Scientist: Which surface does this minibinder cover?

Colleague: It lies along the N-terminal strand and a neighboring helix of mycothiol acetyltransferase from Actinomycetes. All structures and outcomes here come from computed predictions, not from measurements.

Scientist: The target sequence is MPIRIVEVAYDDERAQELRRQLNDDLDQRYAPLHAPAESDEVRAARAEALRTRPEEIVQTWLALDEGGAAAGHVILRRLGEEWELKRLVVTPAARRRGVGRALTAAVVDRARTDGAHRVILQTGAAQPESLALYTGAGFRPIPVYEPYAATMAGSLCFALDLD

The 90-residue starting binder is MDVREIVKEAIEKFELDKIPFFAKFAIFKDPDDNVIVVIFYSQAKNNIDDDGGYFSEEVLKKIKPFLKELEKLIKDMGFDDVDFFIVEKN

Predicted starting complex, target first:
């Protein structure tokens, strides 16, 4: 049976759970890299920069495994005039089956259909599997863009040109 | 012959391009030498019925033999594995 990639509401309970799991994983990876004396203002600015507003969401997708369980998640959102891939997560049980690549393909297909000239994304050095996924999908490095440039200058940003 | 041509020929052999729910395919080779076939379902149907997916049981019965044959053809080319995905578009 193929893995199904389905469009869901941003507030779908399974999508929310996968985003929570992603938050926990990223907190563990990046907590050692934050300055010990980091102020509350810096933390708040970073959290606001990472925030995704529901009105920005173009589409949320879930990957459903053969038993119908949620195995992956991704979002496409508008960031000003840009089209940004966000919140890509694949459960540990579903890794190494191409789920991340297929979710990325769904995002790119939707962006192209809606007239986007490129898809952009932000990630970090503590996510080497994400770097491999995106470069393998043809994404190329670009300068760090806002809101990440001001608050997370160590970010790694990429774009896939659609023209 | 590359994987894209094999998939295209297999789609024609099984006449799946005549089934209204198959619109296009994207085919990738990931870094681990696996093949990923992403099938975009572009037909608008009210197939949000009892299974929560967009495929009826009748459609699923037709797809299974095709996916098995396609997997065999891809592996016969020397690839270790193939993963199939269906993107259901509303």
């Amino acid at each position: 049976m193929p893995i199904r990639i389905v469009e869901v509401a941003y507030d779908d309970e399974r999508a929310q759970e996968l985003r929570r799991q992603l938050n926990d994983d990223l907190d563990q990876r990046y907590a050692p890299l934050h300055a010990p004396a980091e102020s509350d203002e810096v933390r708040a600015a970073r959290a606001e920069a990472l925030r995704t507003r529901p009105e920005e969401i173009v589409q949320t997708w879930l990957a459903l495994d053969e038993g119908g369980a949620a195995a992956g998640h991704v979002i496409l959102r508008r960031l000003g005039e840009e089209w940004e891939l966000k919140r890509l997560v694949v459960t540990p049980a579903a890794r190494r089956r191409g789920v991340g690549r297929a979710l990325t393909a769904a995002v790119v297909d939707r962006a192209r259909t809606d007239g986007a000239h490129r898809v952009i994304l932000q990630t970090g050095a503590a996510q080497p599997e994400s770097l491999a996924l995106y470069t393998g999908a043809g994404f190329r490095p670009i300068p760090v863009y806002e809101p990440y440039a001001a608050t997370m200058a160590g970010s790694l940003c990429f774009a896939l040109d659609l023209d | 012959m590359d994987v894209r041509e094999i998939v295209k020929e297999a789609i024609e052999k099984f006449e799946l391009d005549k089934i209204p729910f198959f619109a296009k395919f994207a085919i990738f080779k990931d870094p681990d030498d696996n093949v990923i076939v992403v099938i975009f379902y572009s037909q608008a149907k009210n197939n949000i019925d009892d299974d929560g997916g967009y495929f009826s049981e009748e459609v699923l019965k037709k797809i299974k033999p095709f996916l098995k044959e396609l997997e065999k053809l891809i592996k016969d080319m020397g690839f270790d594995d193939v993963d199939f995905f269906i993107v259901e578009k509303n």

Call the best design so far the template. What does F28Y do, where the binder's first-strand Phe28 rests against target Arg101 and Ala105?

Colleague: This candidate is expected to be a stronger binder and becomes the template. Tyr28 keeps only Arg101, while second-strand contacts rearrange, with binder Ile39 reaching target Ala102 and binder Tyr41 reaching target Asp109. That repacking may explain the gain.

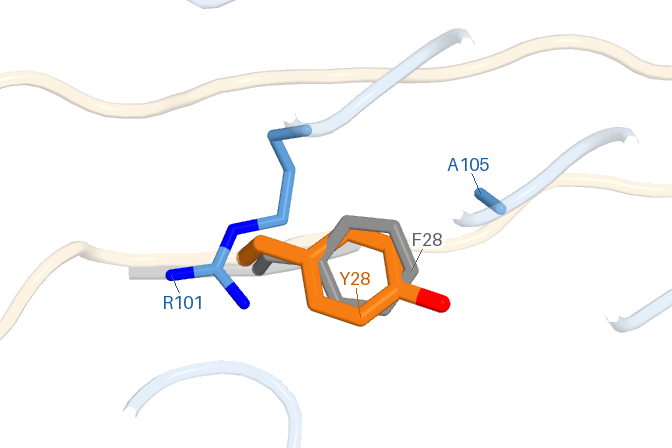
F28Y beside target Arg101 and Ala105, with the old side chain gray, the new one orange and target residues blue. Here and below, any dashes link polar atoms that lie close in one sampled model; the description keeps to bonds found in a majority of the models.

Scientist: And F84G? In the binder's third strand, Phe84 touches target Pro2 and pairs backbones with target Ile3.

Colleague: A far weaker binder is expected, with no reliable placement. Glycine probably loses the ring's packing and loosens the pairing strand.

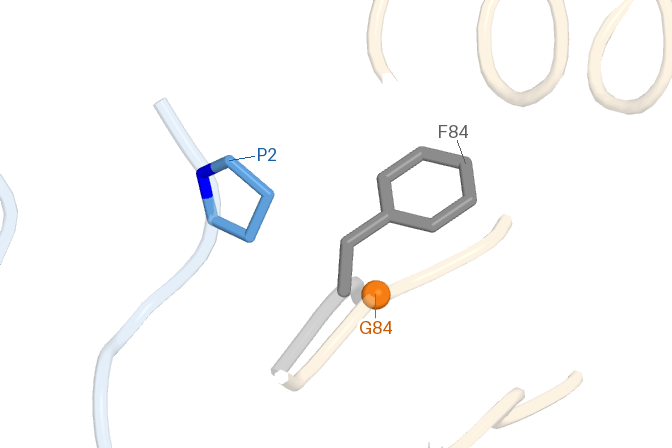
F84G beside target Pro2.

Scientist: What about K24E, D83E and E88L together? Binder Lys24 forms a salt bridge with target Asp109, and binder Asp83 touches target Arg97. Binder Glu88 makes a salt bridge to target Arg4 and pairs backbones with target Ile5.

Colleague: The candidate is expected to bind far more weakly, and no dependable complex emerges. Removing two salt bridges and putting an acid near target Asp109 could be responsible, though no replacement is isolated.

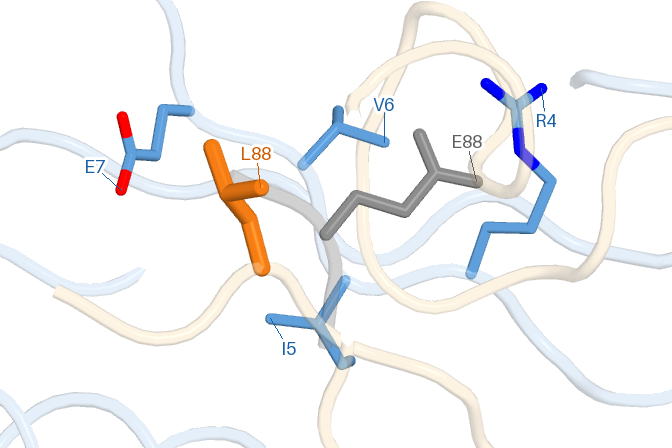
E88L near target Arg4, Ile5, Val6 and Glu7, with the candidate laid onto the template's pose.

Scientist: Suppose binder Asp83, against target Arg97, takes D83N alone?

Colleague: That gives an expected stronger binder, and it is carried forward. Asn83 keeps the contact and adds a hydrogen bond to the Arg97 backbone, plausibly because its amide can donate one where aspartate cannot.

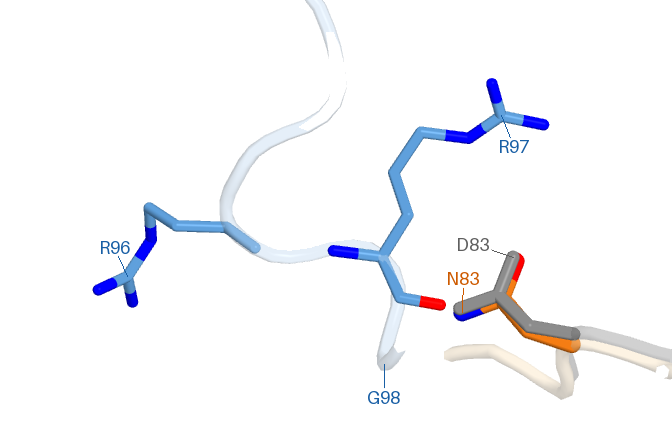
D83N beside target Arg96, Arg97 and Gly98.

Scientist: Binder Pro31, in a loop, grazes target Gly136. How does P31L fare?

Colleague: Predicted binding is about the same, so the template stays. Leucine finds no lasting contact, suggesting this position contributes little.

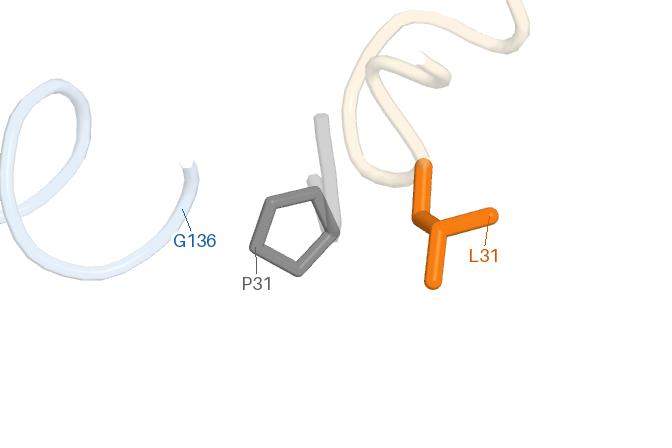
P31L beside target Gly136.

Scientist: And A26L, at a first-strand alanine with no persistent target contact?

Colleague: It is expected to be a weaker binder. Leu26 only brushes target Arg101 and Ala105, and binder Ile63 loses target Met1. The extra bulk may disturb how the sheet sits.

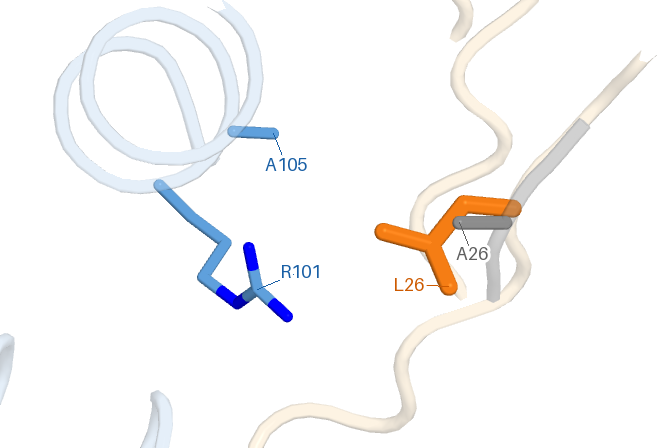
A26L beside target Arg101 and Ala105.

Scientist: Take V7S, F14T and N83D. The binder's first-helix Val7 and Phe14 lack steady target contacts, while its Asn83 bonds to target Arg97.

Colleague: Weaker binding is expected. None of the new residues holds a target contact. The lost hydrogen bond may matter, as may smaller polar side chains in the helix, but their effects are inseparable here.

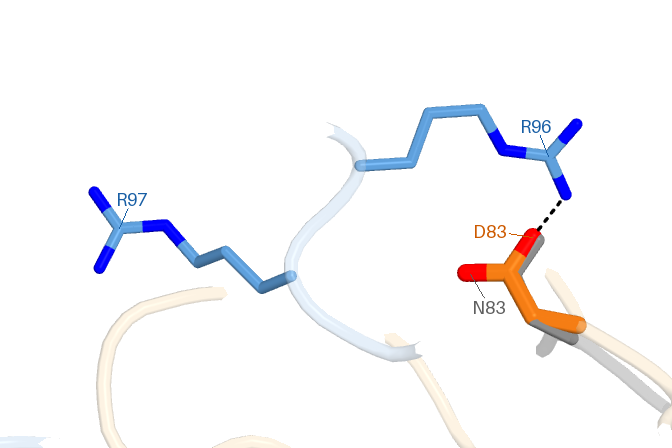
N83D beside target Arg96 and Arg97.

Scientist: What of V37N? That second-strand valine lightly touches target Gly98 and Arg101.

Colleague: The candidate is expected to be a comparable binder and is not kept. Asn37 skims only Gly98, and binder Phe85 loses target Ile5, apparently at little cost.

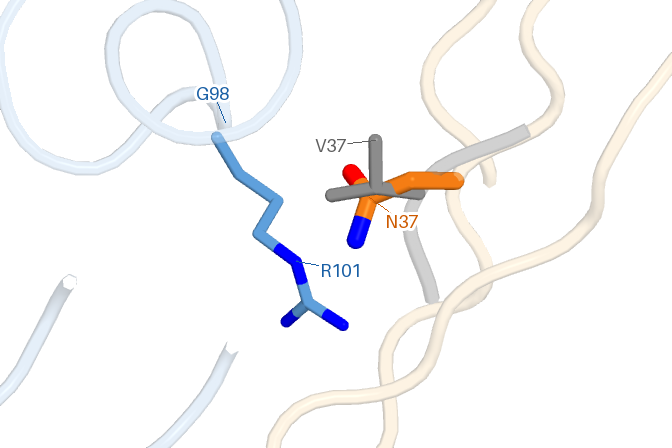
V37N beside target Gly98 and Arg101.

Scientist: Consider Y28Q, L67M and N90D. Binder Tyr28 meets target Arg101, its second-helix Leu67 covers target Met1 and Pro2, and its Asn90 bonds to the backbone of target Glu7.

Colleague: Together they are expected to make a weaker binder. Gln28 retains Arg101, Met67 keeps only Pro2, and Asp90 puts a negative charge near Glu7. Repulsion and poorer coverage of Met1 are both plausible causes.

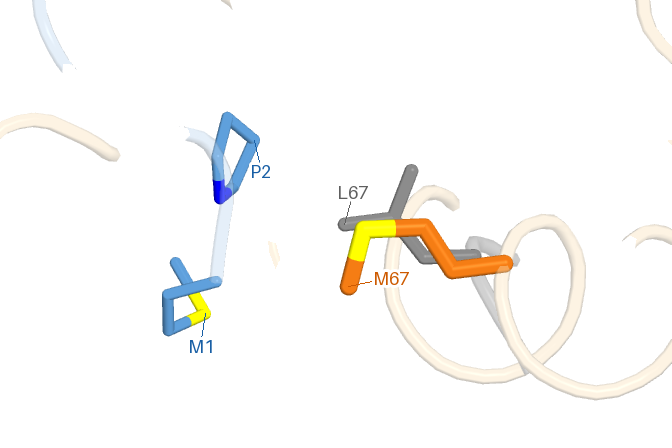
L67M beside target Met1 and Pro2.

Scientist: The binder's third-strand Phe85 sits among target Ile3, Ile5, Gly98, Val99 and Ala102. What happens with F85Y?

Colleague: It is expected to be a far weaker binder. Tyr85 hydrogen-bonds to the backbones of target Arg97 and Val99 but loses Ile5. Those bonds probably cannot repay the cost of fitting a hydroxyl into a largely nonpolar pocket.

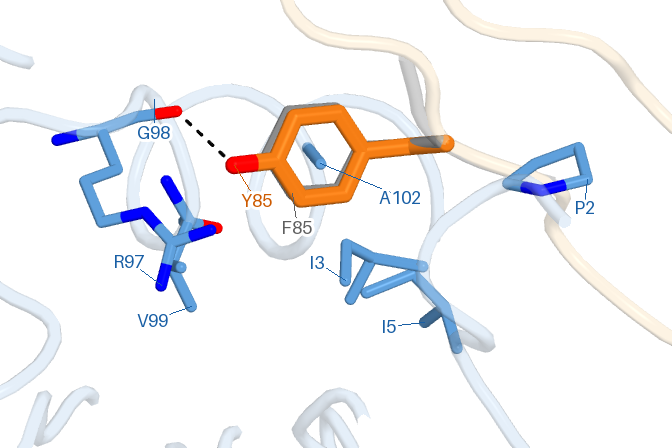
F85Y among target Ile3, Ile5, Arg97, Gly98, Val99 and Ala102.

Scientist: How about I11V, S56N and V82I, in the binder's first helix, a loop and the third strand? None of the old residues steadily touches the target.

Colleague: A stronger binder is expected, and all three enter the template. The new residues also lack steady contacts, but binder Tyr54 gains packing against target Met1 and a hydrogen bond to target Arg4, while some other contacts lapse. The benefit looks indirect and cannot be assigned to one replacement.

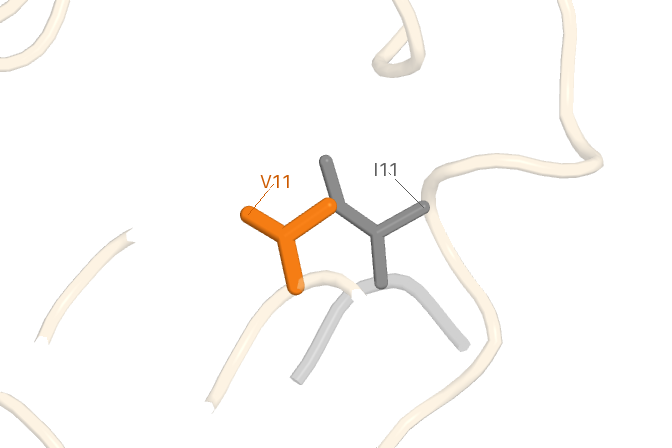
I11V, with no target residue close enough to draw.

Scientist: And V37N on this template, where the valine grazes target Arg97, Gly98 and Arg101?

Colleague: Now the expectation is a weaker binder. Asn37 and binder Ile39 both lose Arg101, and the salt bridge from binder Asp33 to target Arg96 disappears. Since this replacement is neutral on the earlier template, its cost seems to depend on its surroundings.

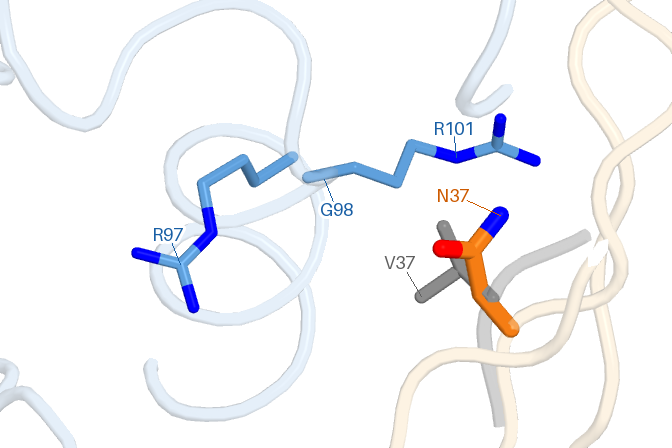
V37N beside target Arg97, Gly98 and Arg101.

Scientist: On the same binder strand, Val35 just reaches target Arg96. What does V35A do?

Colleague: Expected binding is essentially unchanged, and the template stands. Ala35 makes no lasting contact, while binder Asp33 settles against Arg96, so the valine's touch seems dispensable.

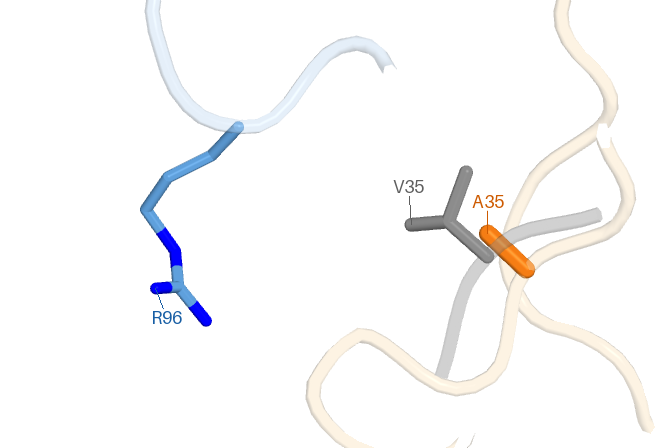
V35A beside target Arg96.

Scientist: What about K8E, at a first-helix lysine without a stable target contact?

Colleague: The candidate is expected to be a weaker binder. Glu8 has no such contact either, and binder Tyr54 loses target Met1. The contacts don't explain how the charge reversal acts.

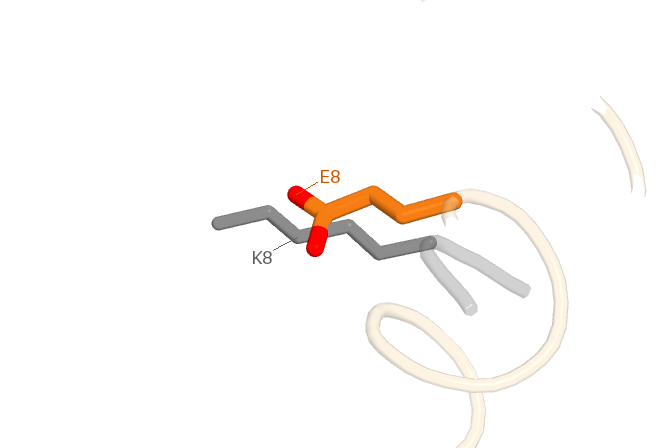
K8E, with no target residue close enough to draw.

Scientist: And F85T, replacing the ring between the target's Ile3 and Ile5 and its Gly98, Val99 and Ala102?

Colleague: Far weaker binding is expected, with no trustworthy docked arrangement. Threonine is probably too small and polar for the pocket. Taken with tyrosine, it suggests that both size and nonpolar character matter.

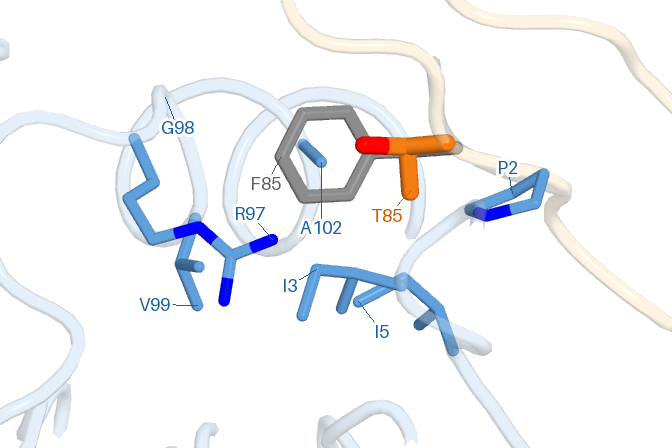
F85T among target Ile3, Ile5, Gly98, Val99 and Ala102.

Scientist: Suppose A26L, P31E and N83D are combined? Binder Ala26 has no steady partner, its Pro31 skims target Gly136, and its Asn83 bonds to the backbone of target Arg97.

Colleague: That is expected to be a much weaker binder. The binder shifts, with Leu26 grazing target Ala105 and Glu31 grazing target Ala132. Asp83 trades the backbone bond for a salt bridge with Arg97, and binder Ile39 loses its hold on the target helix. The new bridge apparently cannot offset the combined disruption.

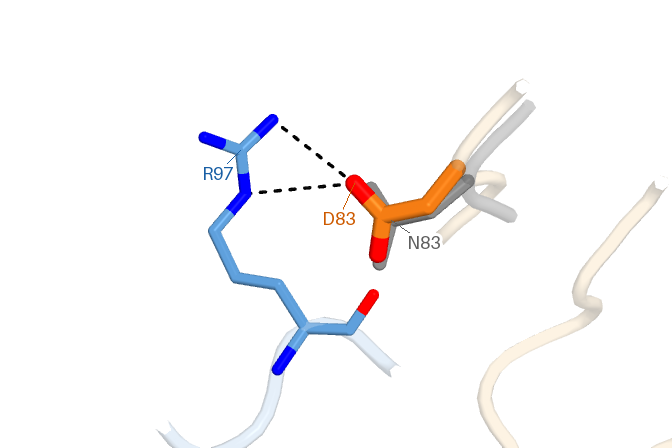
N83D beside target Arg97.

Scientist: What does N46G do, at a binder loop asparagine with no sustained target contact?

Colleague: The prediction is a far weaker binder. Gly46 makes no steady contact either, but binder Tyr41 loses target Ala105, and binder Tyr54 loses target Met1 and Arg4, despite gains elsewhere. A more flexible loop might unsettle both tyrosines, though the contacts don't establish why the drop is so large.

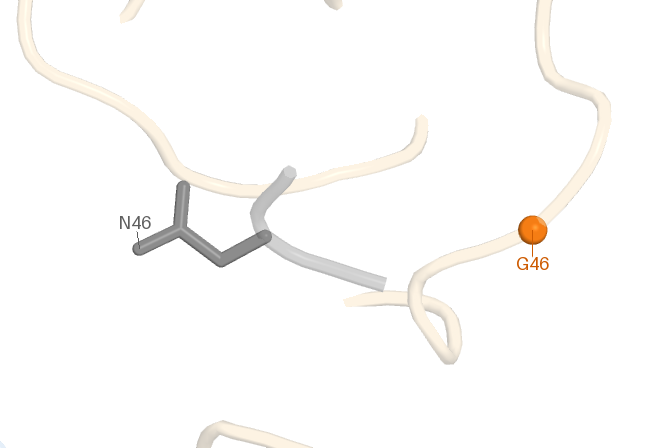
N46G, with the old binder laid onto the new pose and no target residue close enough to draw.

Scientist: Which design is best overall?

Colleague: The template carrying F28Y, D83N, I11V, S56N and V82I, which is expected to be a far stronger binder than the start and has a confidently modelled interface. Its sequence is MDVREIVKEAVEKFELDKIPFFAKFAIYKDPDDNVIVVIFYSQAKNNIDDDGGYFNEEVLKKIKPFLKELEKLIKDMGFDDINFFIVEKN

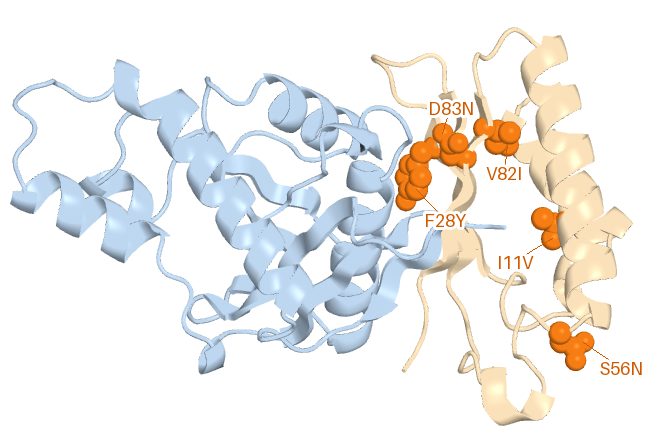
The final complex, with the target pale blue, the binder pale orange and side chains that differ from the start as orange spheres.

Scientist: So what does this target want from a binder?

Colleague: The predictions favor a strand whose Phe84, Ile86 and Glu88 pair backbones with target Ile3 and Ile5. Along it, they prefer phenylalanine at binder position 85 for the nonpolar pocket and asparagine at 83 for the backbone of target Arg97.

Around that strand, binder Tyr28, Ile39 and Tyr41 cover the target helix, while aromatic and aliphatic side chains, including binder Tyr54, Ile63 and Leu67, surround target Met1. Binder Lys24, Asp33 and Glu88 complement the charges of target Asp109, Arg96 and Arg4, respectively.

The predictions disfavor glycine at binder positions 46 and 84, tyrosine or threonine at 85, leucine at 26, glutamate at 8 and, in the final template, asparagine at 37. Acids facing target Asp109 or Glu7 also look unfavorable, though that evidence comes only from combined replacements.